# Fitting an antibody Fv to the helical face of BolA

The Fv covers a mostly helical surface of the cell division protein BolA from Gammaproteobacteria: the N-terminal helix, the loop after it, and a neighbouring helical stretch. All structures and binding outcomes here are computational estimates, and none has been measured.

Target: METNQVETLLKDALSLDEIIVKANGSHYEVIAVGTCFDGLRRLKREQLIYGPLMDTIKDGTIHAVSIRAFTPDEWQKERKFILPQ

Starting Fv: VH: EVQLQESGPSLVKPSQTLSLTCSVTGDDILYGKWSWIRKFPGNKLEYMGYIIAGDSNYYHPSLKSRISITRDTSKNQYYLQLNSVTTEDTATYYCARSPLEYWGQGTSVTVSS VL: DIVLTQSPATLSVTPGDSVSLSCRASQSIELNLHWYQQKSHESPRLLIKYGNLRASGIPSRFSGSGSGTDFTLSINSVETEDFGMYFCQQSKSNLRTFGGGTKLEIK

Co-folded model of the target and the binder:
Amino acid sequence: METNQVETLLKDALSLDEIIVKANGSHYEVIAVGTCFDGLRRLKREQLIYGPLMDTIKDGTIHAVSIRAFTPDEWQKERKFILPQ
Amino acid sequence: EVQLQESGPSLVKPSQTLSLTCSVTGDDILYGKWSWIRKFPGNKLEYMGYIIAGDSNYYHPSLKSRISITRDTSKNQYYLQLNSVTTEDTATYYCARSPLEYWGQGTSVTVSS
Amino acid sequence: DIVLTQSPATLSVTPGDSVSLSCRASQSIELNLHWYQQKSHESPRLLIKYGNLRASGIPSRFSGSGSGTDFTLSINSVETEDFGMYFCQQSKSNLRTFGGGTKLEIK
Repeated sequence: METNQVETLLKDALSLDEIIVKANGSHYEVIAVGTCFDGLRRLKREQLIYGPLMDTIKDGTIHAVSIRAFTPDEWQKERKFILPQ
Repeated sequence: EVQLQESGPSLVKPSQTLSLTCSVTGDDILYGKWSWIRKFPGNKLEYMGYIIAGDSNYYHPSLKSRISITRDTSKNQYYLQLNSVTTEDTATYYCARSPLEYWGQGTSVTVSS
Repeated sequence: DIVLTQSPATLSVTPGDSVSLSCRASQSIELNLHWYQQKSHESPRLLIKYGNLRASGIPSRFSGSGSGTDFTLSINSVETEDFGMYFCQQSKSNLRTFGGGTKLEIK
């Protein structure tokens, strides 16, 4: 599954400002930015990302997903530590 | 597993309001995009709109003046209201979750005097 | 509006044939194209999502290809259960649109 397909799927399912997906084999790292995360704890933010991906995880297309979810304000502060390139 | 079920009247008179309910099990409607789609006689499908937490609802431009999509998270239900119906609103109505992998069975609505 | 044009309108085949159904978008939709099957008196069934990803439980004889404006649904060795309507749908814009459909019927 291509990383841009994962990005498109998540943008279709959620109201996101920014999405970054990296893959290492069947392991995916998702960075999602959106106001939909405002006021939500980490576990709930992760559930919002897992939901749209569940069928692809269940069929083995995606083996593991690590999720980092930010509000736009949090992202403005954190992006320089996560995107050094 | 996510399941959706439409309910409401099968016959509505012109100028009245069509009100439909989508009952959802297996998922929390507070999260995600929850849609209404209709299929006209002749197999034409039309996306009517969605409701989503944390952002404004989206409505088809041609329906914007007379459509409303609402929800009741305590019942895990969301609703379609279409005002001032005409015979052109005769269709099968579906609720669906985005991405559109999960659809209800559909409910047939006839608008006739 | 993004217009999706499906061709052919009707495709008559014998079980065992392999077929291709076309969907053309009026502007680039990248990979934001999905394919559905709908049989009489049933709700649409998602076959292919995001250009080429099979939905859960869909047989491998169904495959999708294309990107941008030209998309194809392929059915390798049609089975009797495959007859019905096929629709493409785009999700590039908030105004989702569907193609007019292709009827797959027994010859």

Numbering runs sequentially along each chain, without an antibody scheme. Binder residues are marked heavy or light, and unmarked residues belong to BolA. Each design is compared with the parent sequence, meaning the best one so far.

## Along the N-terminal helix

Heavy S98->R replaces a CDR-H3 serine that only grazes target D12 and A13. Predicted binding is reduced, so the serine stays. The model cannot place this complex reliably, which leaves the cause open, though arginine may simply be too long for the space.

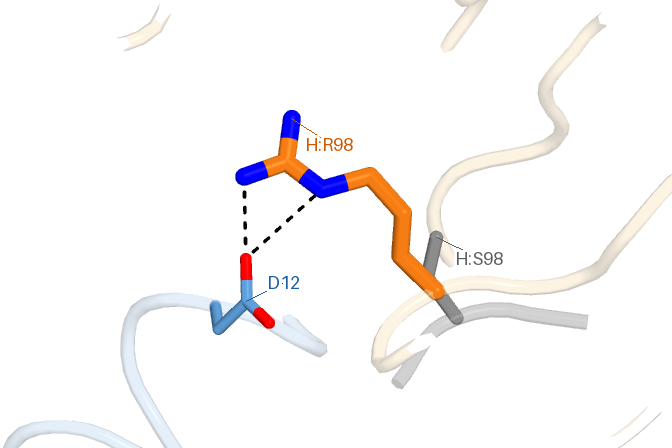
Heavy S98->R near target D12, with the old side chain gray, the new one orange and target residues blue. Here and below, any dashes link polar atoms that lie close in one sampled model; the text follows the consensus of the predictions, so the two can differ.

Light L31->V shortens a CDR-L1 leucine that rests against target Q5. The modelled interface improves, and valine enters the parent sequence. It only brushes N4 and Q5, so added contact does not explain the gain. Perhaps a compact side chain lets the loop settle more easily beside the helix.

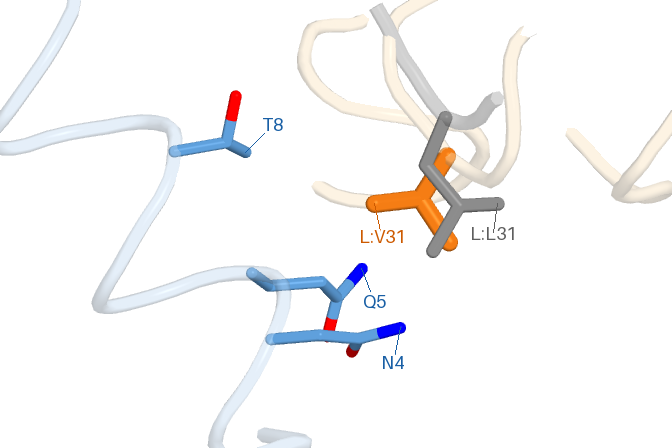
Light L31->V with target N4, Q5 and T8.

Light V31->H swaps that valine, with its faint contact to N4 and Q5, for a polar ring. This is predicted to weaken binding. Histidine presses on Q5 and heavy I52 gains contact with L14, but light L53 loses Q5. Valine outperforms both larger residues, which suggests that space here is limited.

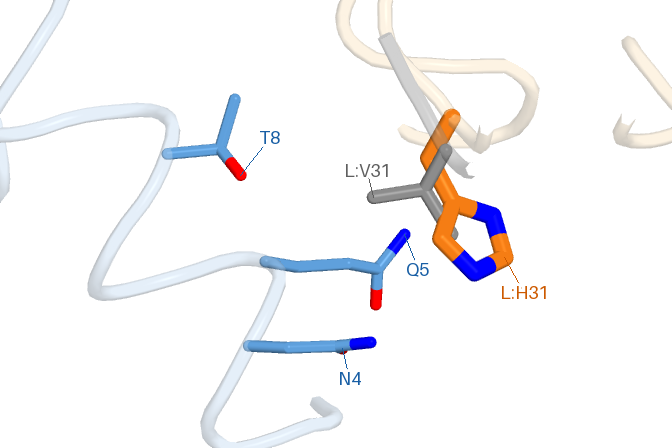
Light V31->H with target N4, Q5 and T8.

Light Y50->I alters a CDR-L2 tyrosine that lies across Q5, T8, L9 and D12, hydrogen-bonding to D12 and, through its backbone, to Q5. The modelled interface deteriorates. Isoleucine keeps the backbone bond and the packing on Q5, T8 and L9, but it loses D12, and light L53 slips off Q5. Leaving the aspartate without this polar partner is the likely cost.

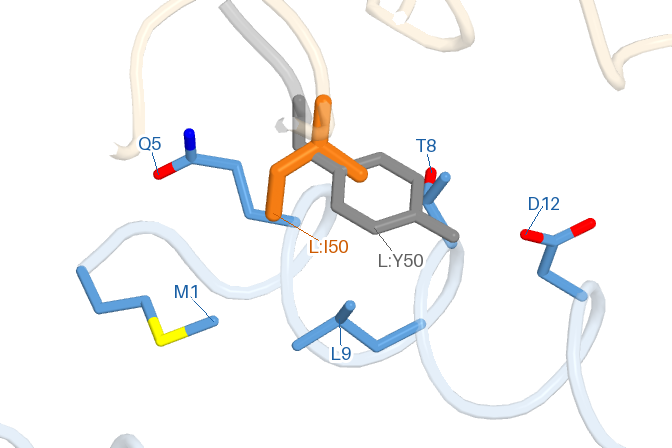
Light Y50->I with target M1, Q5, T8, L9 and D12.

## Heavy CDR-H1 and CDR-H2

Heavy G32->Y adds a side chain in CDR-H1, where glycine scarcely reaches target A13. The mutation is predicted to strengthen binding and is carried forward. Tyrosine nestles against A13, L14, L48 and P52 and hydrogen-bonds to the L48 backbone, while light S56 gains contact with target D55. The ring probably covers a nonpolar patch that glycine leaves empty, with the hydroxyl as an anchor.

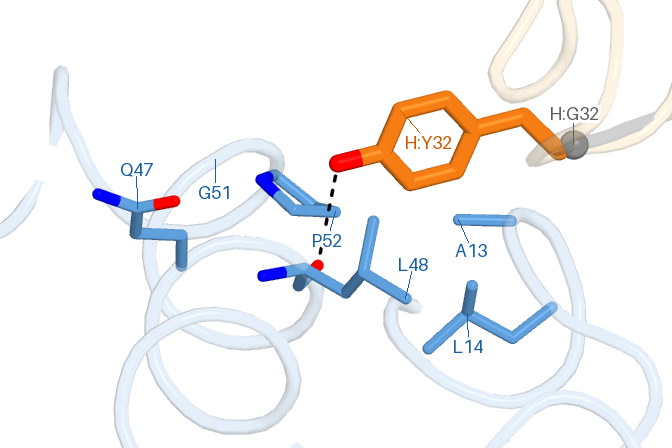
Heavy G32->Y with target A13, L14, L48 and P52.

Heavy D55->F replaces a CDR-H2 aspartate that hydrogen-bonds to target S15. Predicted binding is essentially unchanged, and the parent sequence keeps aspartate. Phenylalanine leans on S15 instead, so the new packing seems to roughly offset the lost bond.

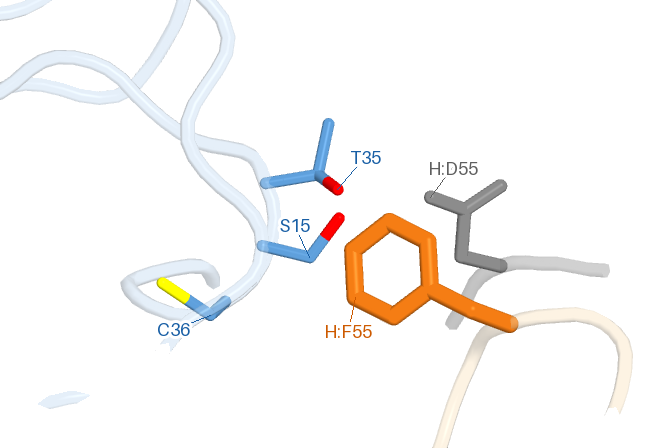
Heavy D55->F with target S15, T35 and C36.

Next door, heavy G54->R replaces a glycine that just skims target T35. Predicted binding is improved, and arginine joins the parent sequence. It hydrogen-bonds to the backbone of D38, with no salt bridge evident. Its length probably helps by bringing a donor to a loop that glycine cannot reach.

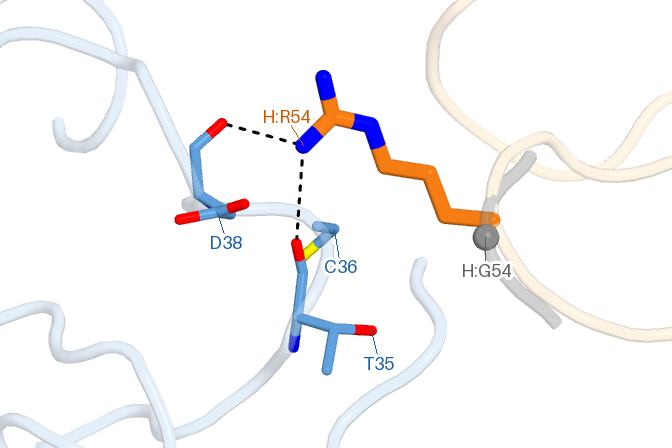
Heavy G54->R with target T35, C36 and D38.

## Light CDR-L1 and CDR-L2

Light N32->Y enlarges a CDR-L1 asparagine that sits against target T8 and hydrogen-bonds to it. The modelled interface deteriorates sharply. Tyrosine keeps both interactions and adds a bond to the N4 backbone, but heavy Y32 loses its packing on A13. The local contacts do not explain so large a drop, although the bulk may shift the whole Fv.

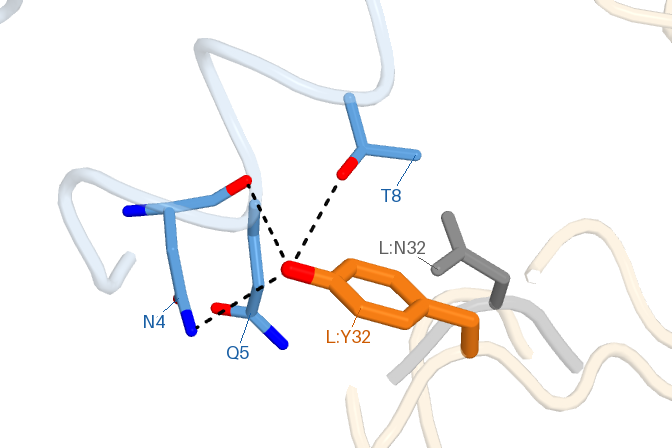
Light N32->Y with target N4, Q5 and T8.

Light Y50->K puts a positive charge in place of the tyrosine that spans Q5, T8 and L9 and bonds to D12. Predicted binding is about the same, so tyrosine stays. Lysine keeps the packing, hydrogen-bonds to T8 and forms a salt bridge with D12, while light R96 loses its own bridge to that aspartate.

Elsewhere, heavy I52 picks up L14, light K49 pairs with target D55, and light S56 trades packing on that same residue for a backbone hydrogen bond. These additions bring no net gain, perhaps partly because lysine merely takes over from another partner of D12.

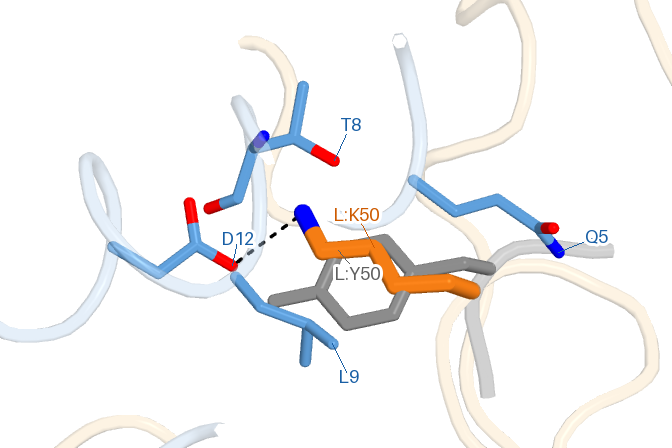
Light Y50->K with target Q5, T8, L9 and D12.

Light Y50->W offers a larger ring in place of the same tyrosine and its hydroxyl bond to D12. This is predicted to diminish binding. Tryptophan covers Q5, T8, L9 and D12 and keeps the backbone bond to Q5, but makes no hydrogen bond to D12. The pattern suggests that a polar link to D12 matters more than ring size: tyrosine and lysine supply one, whereas isoleucine and tryptophan do not.

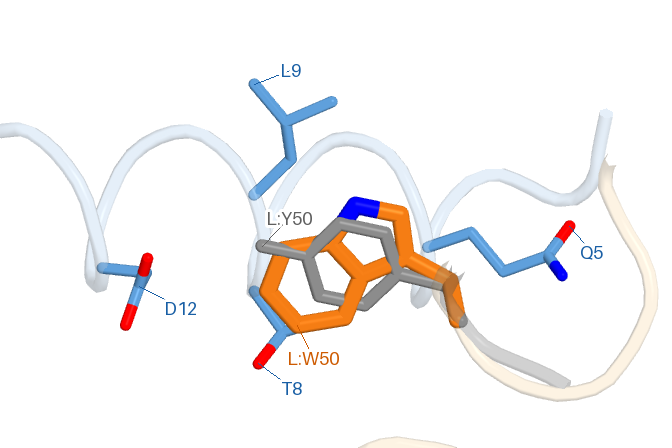
Light Y50->W with target Q5, T8, L9 and D12.

Light L53->F changes a CDR-L2 leucine tucked against target M1 and Q5. Predicted binding is reduced. Phenylalanine keeps M1 but leaves Q5 for T56 and T61, and light N32 loses both its bond and its packing with T8. The ring appears to gain outlying contacts at the expense of the grip on the helix.

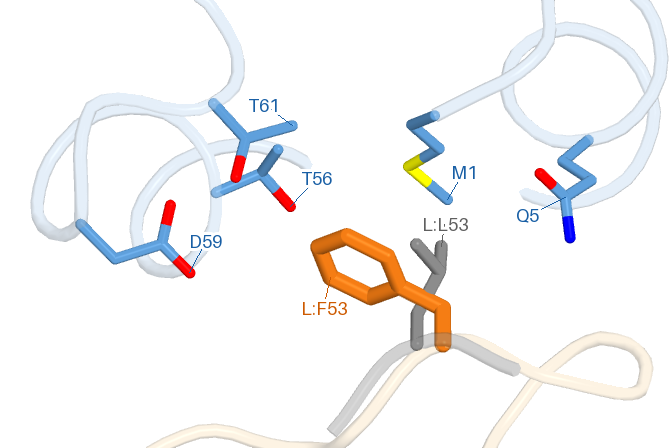
Light L53->F with target M1, Q5, T56 and T61.

## Around the helices and the rim

Heavy Y32->S shrinks the tyrosine that contacts A13, L14, L48 and P52 and bonds to the L48 backbone. The modelled interface deteriorates. Serine hardly meets A13 and L14, and the bond from light N32 to T8 also disappears. Like glycine, serine seems too short to cover the patch, and its hydroxyl does not reach L48.

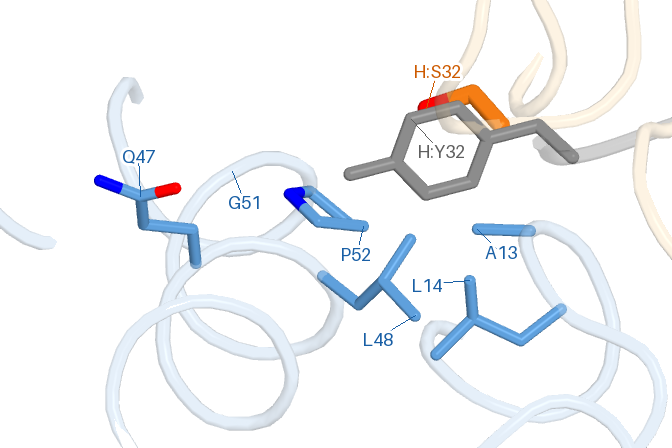
Heavy Y32->S with target A13, L14, L48 and P52.

Light R54->Q removes the charge from a CDR-L2 residue that has no lasting contact with BolA. Predicted binding barely moves, and arginine is retained. Glutamine makes no stable contact either, so the position probably lies outside the working interface.

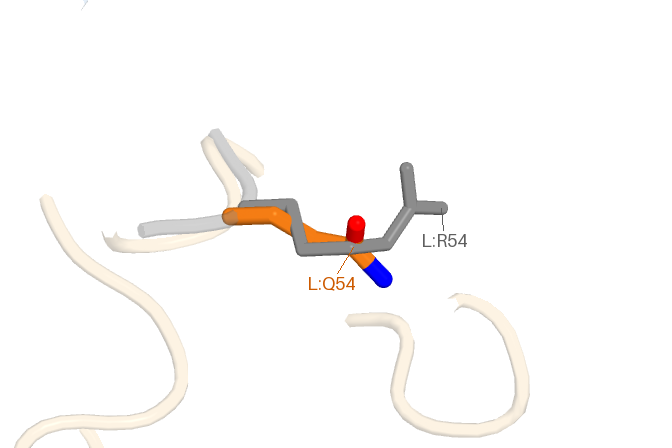
Light R54->Q, with no target residue near enough to draw.

Heavy Y31->R replaces a CDR-H1 tyrosine that rests on target K44 and L48. This is predicted to weaken binding greatly. Arginine still touches L48 but brings its positive charge close to K44, and heavy R54 loses its bond to the D38 backbone. Repulsion is the likely cause, since a neutral ring can lie along a lysine without that penalty.

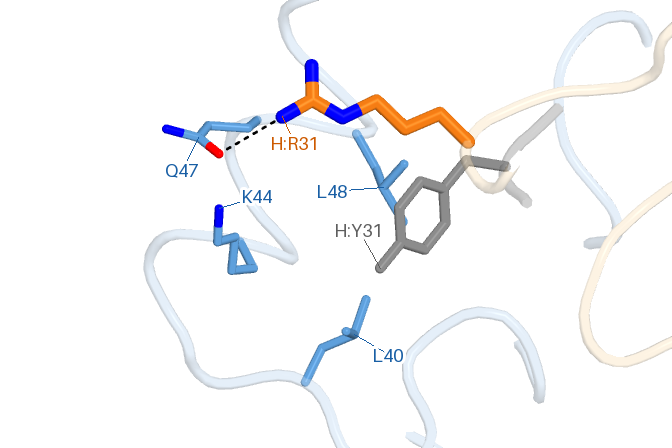
Heavy Y31->R with target L40, K44, Q47 and L48.

Light S91->A strips the hydroxyl from a CDR-L3 serine that hydrogen-bonds to target D12. Predicted binding is reduced, so serine stays. Alanine only grazes D12, and light S56 loses target D55, although light V31 gains packing on N4. Once again, the aspartate seems to need its polar partners.

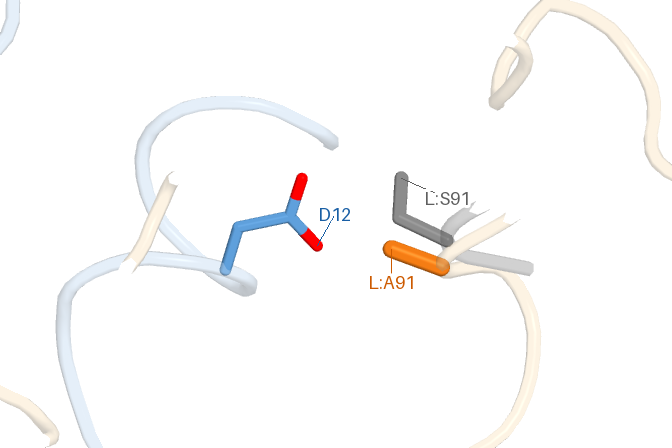
Light S91->A with target D12.

## What this surface wants from a binder

The best design carries light L31->V, heavy G32->Y and heavy G54->R. Its predicted binding is far better than that of the starting Fv, though confidence in the modelled interface is only moderate.

Final Fv: VH: EVQLQESGPSLVKPSQTLSLTCSVTGDDILYYKWSWIRKFPGNKLEYMGYIIARDSNYYHPSLKSRISITRDTSKNQYYLQLNSVTTEDTATYYCARSPLEYWGQGTSVTVSS VL: DIVLTQSPATLSVTPGDSVSLSCRASQSIEVNLHWYQQKSHESPRLLIKYGNLRASGIPSRFSGSGSGTDFTLSINSVETEDFGMYFCQQSKSNLRTFGGGTKLEIK

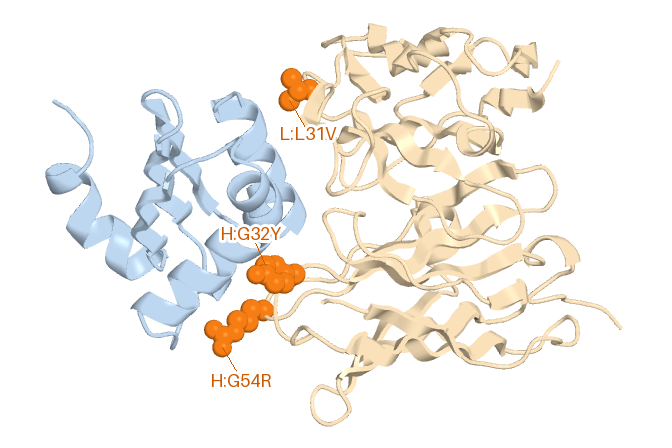
The whole final complex, with BolA pale blue, the Fv pale orange and side chains that differ from the start shown as orange spheres.

On the N-terminal helix, the predictions favor polar partners around target D12: hydroxyls from light Y50 and light S91, with light R96 supplying a salt bridge in the model. Lysine at light 50 does about as well as tyrosine. Near Q5 and T8 they favor modest side chains, namely valine at light 31, asparagine at light 32 and leucine at light 53.

On the heavy side, they favor tyrosine at position 32 to cover target A13, L14, L48 and P52, a neutral ring at 31 against K44 and L48, and a long donor at 54 to reach the D38 backbone. Heavy 55 and light 54 each tolerate the substitution tried.

The predictions argue against positive charge beside K44, arginine at heavy 98, larger rings at light 31, 32 and 53, and mutations that take a hydrogen bond away from D12 without replacing it.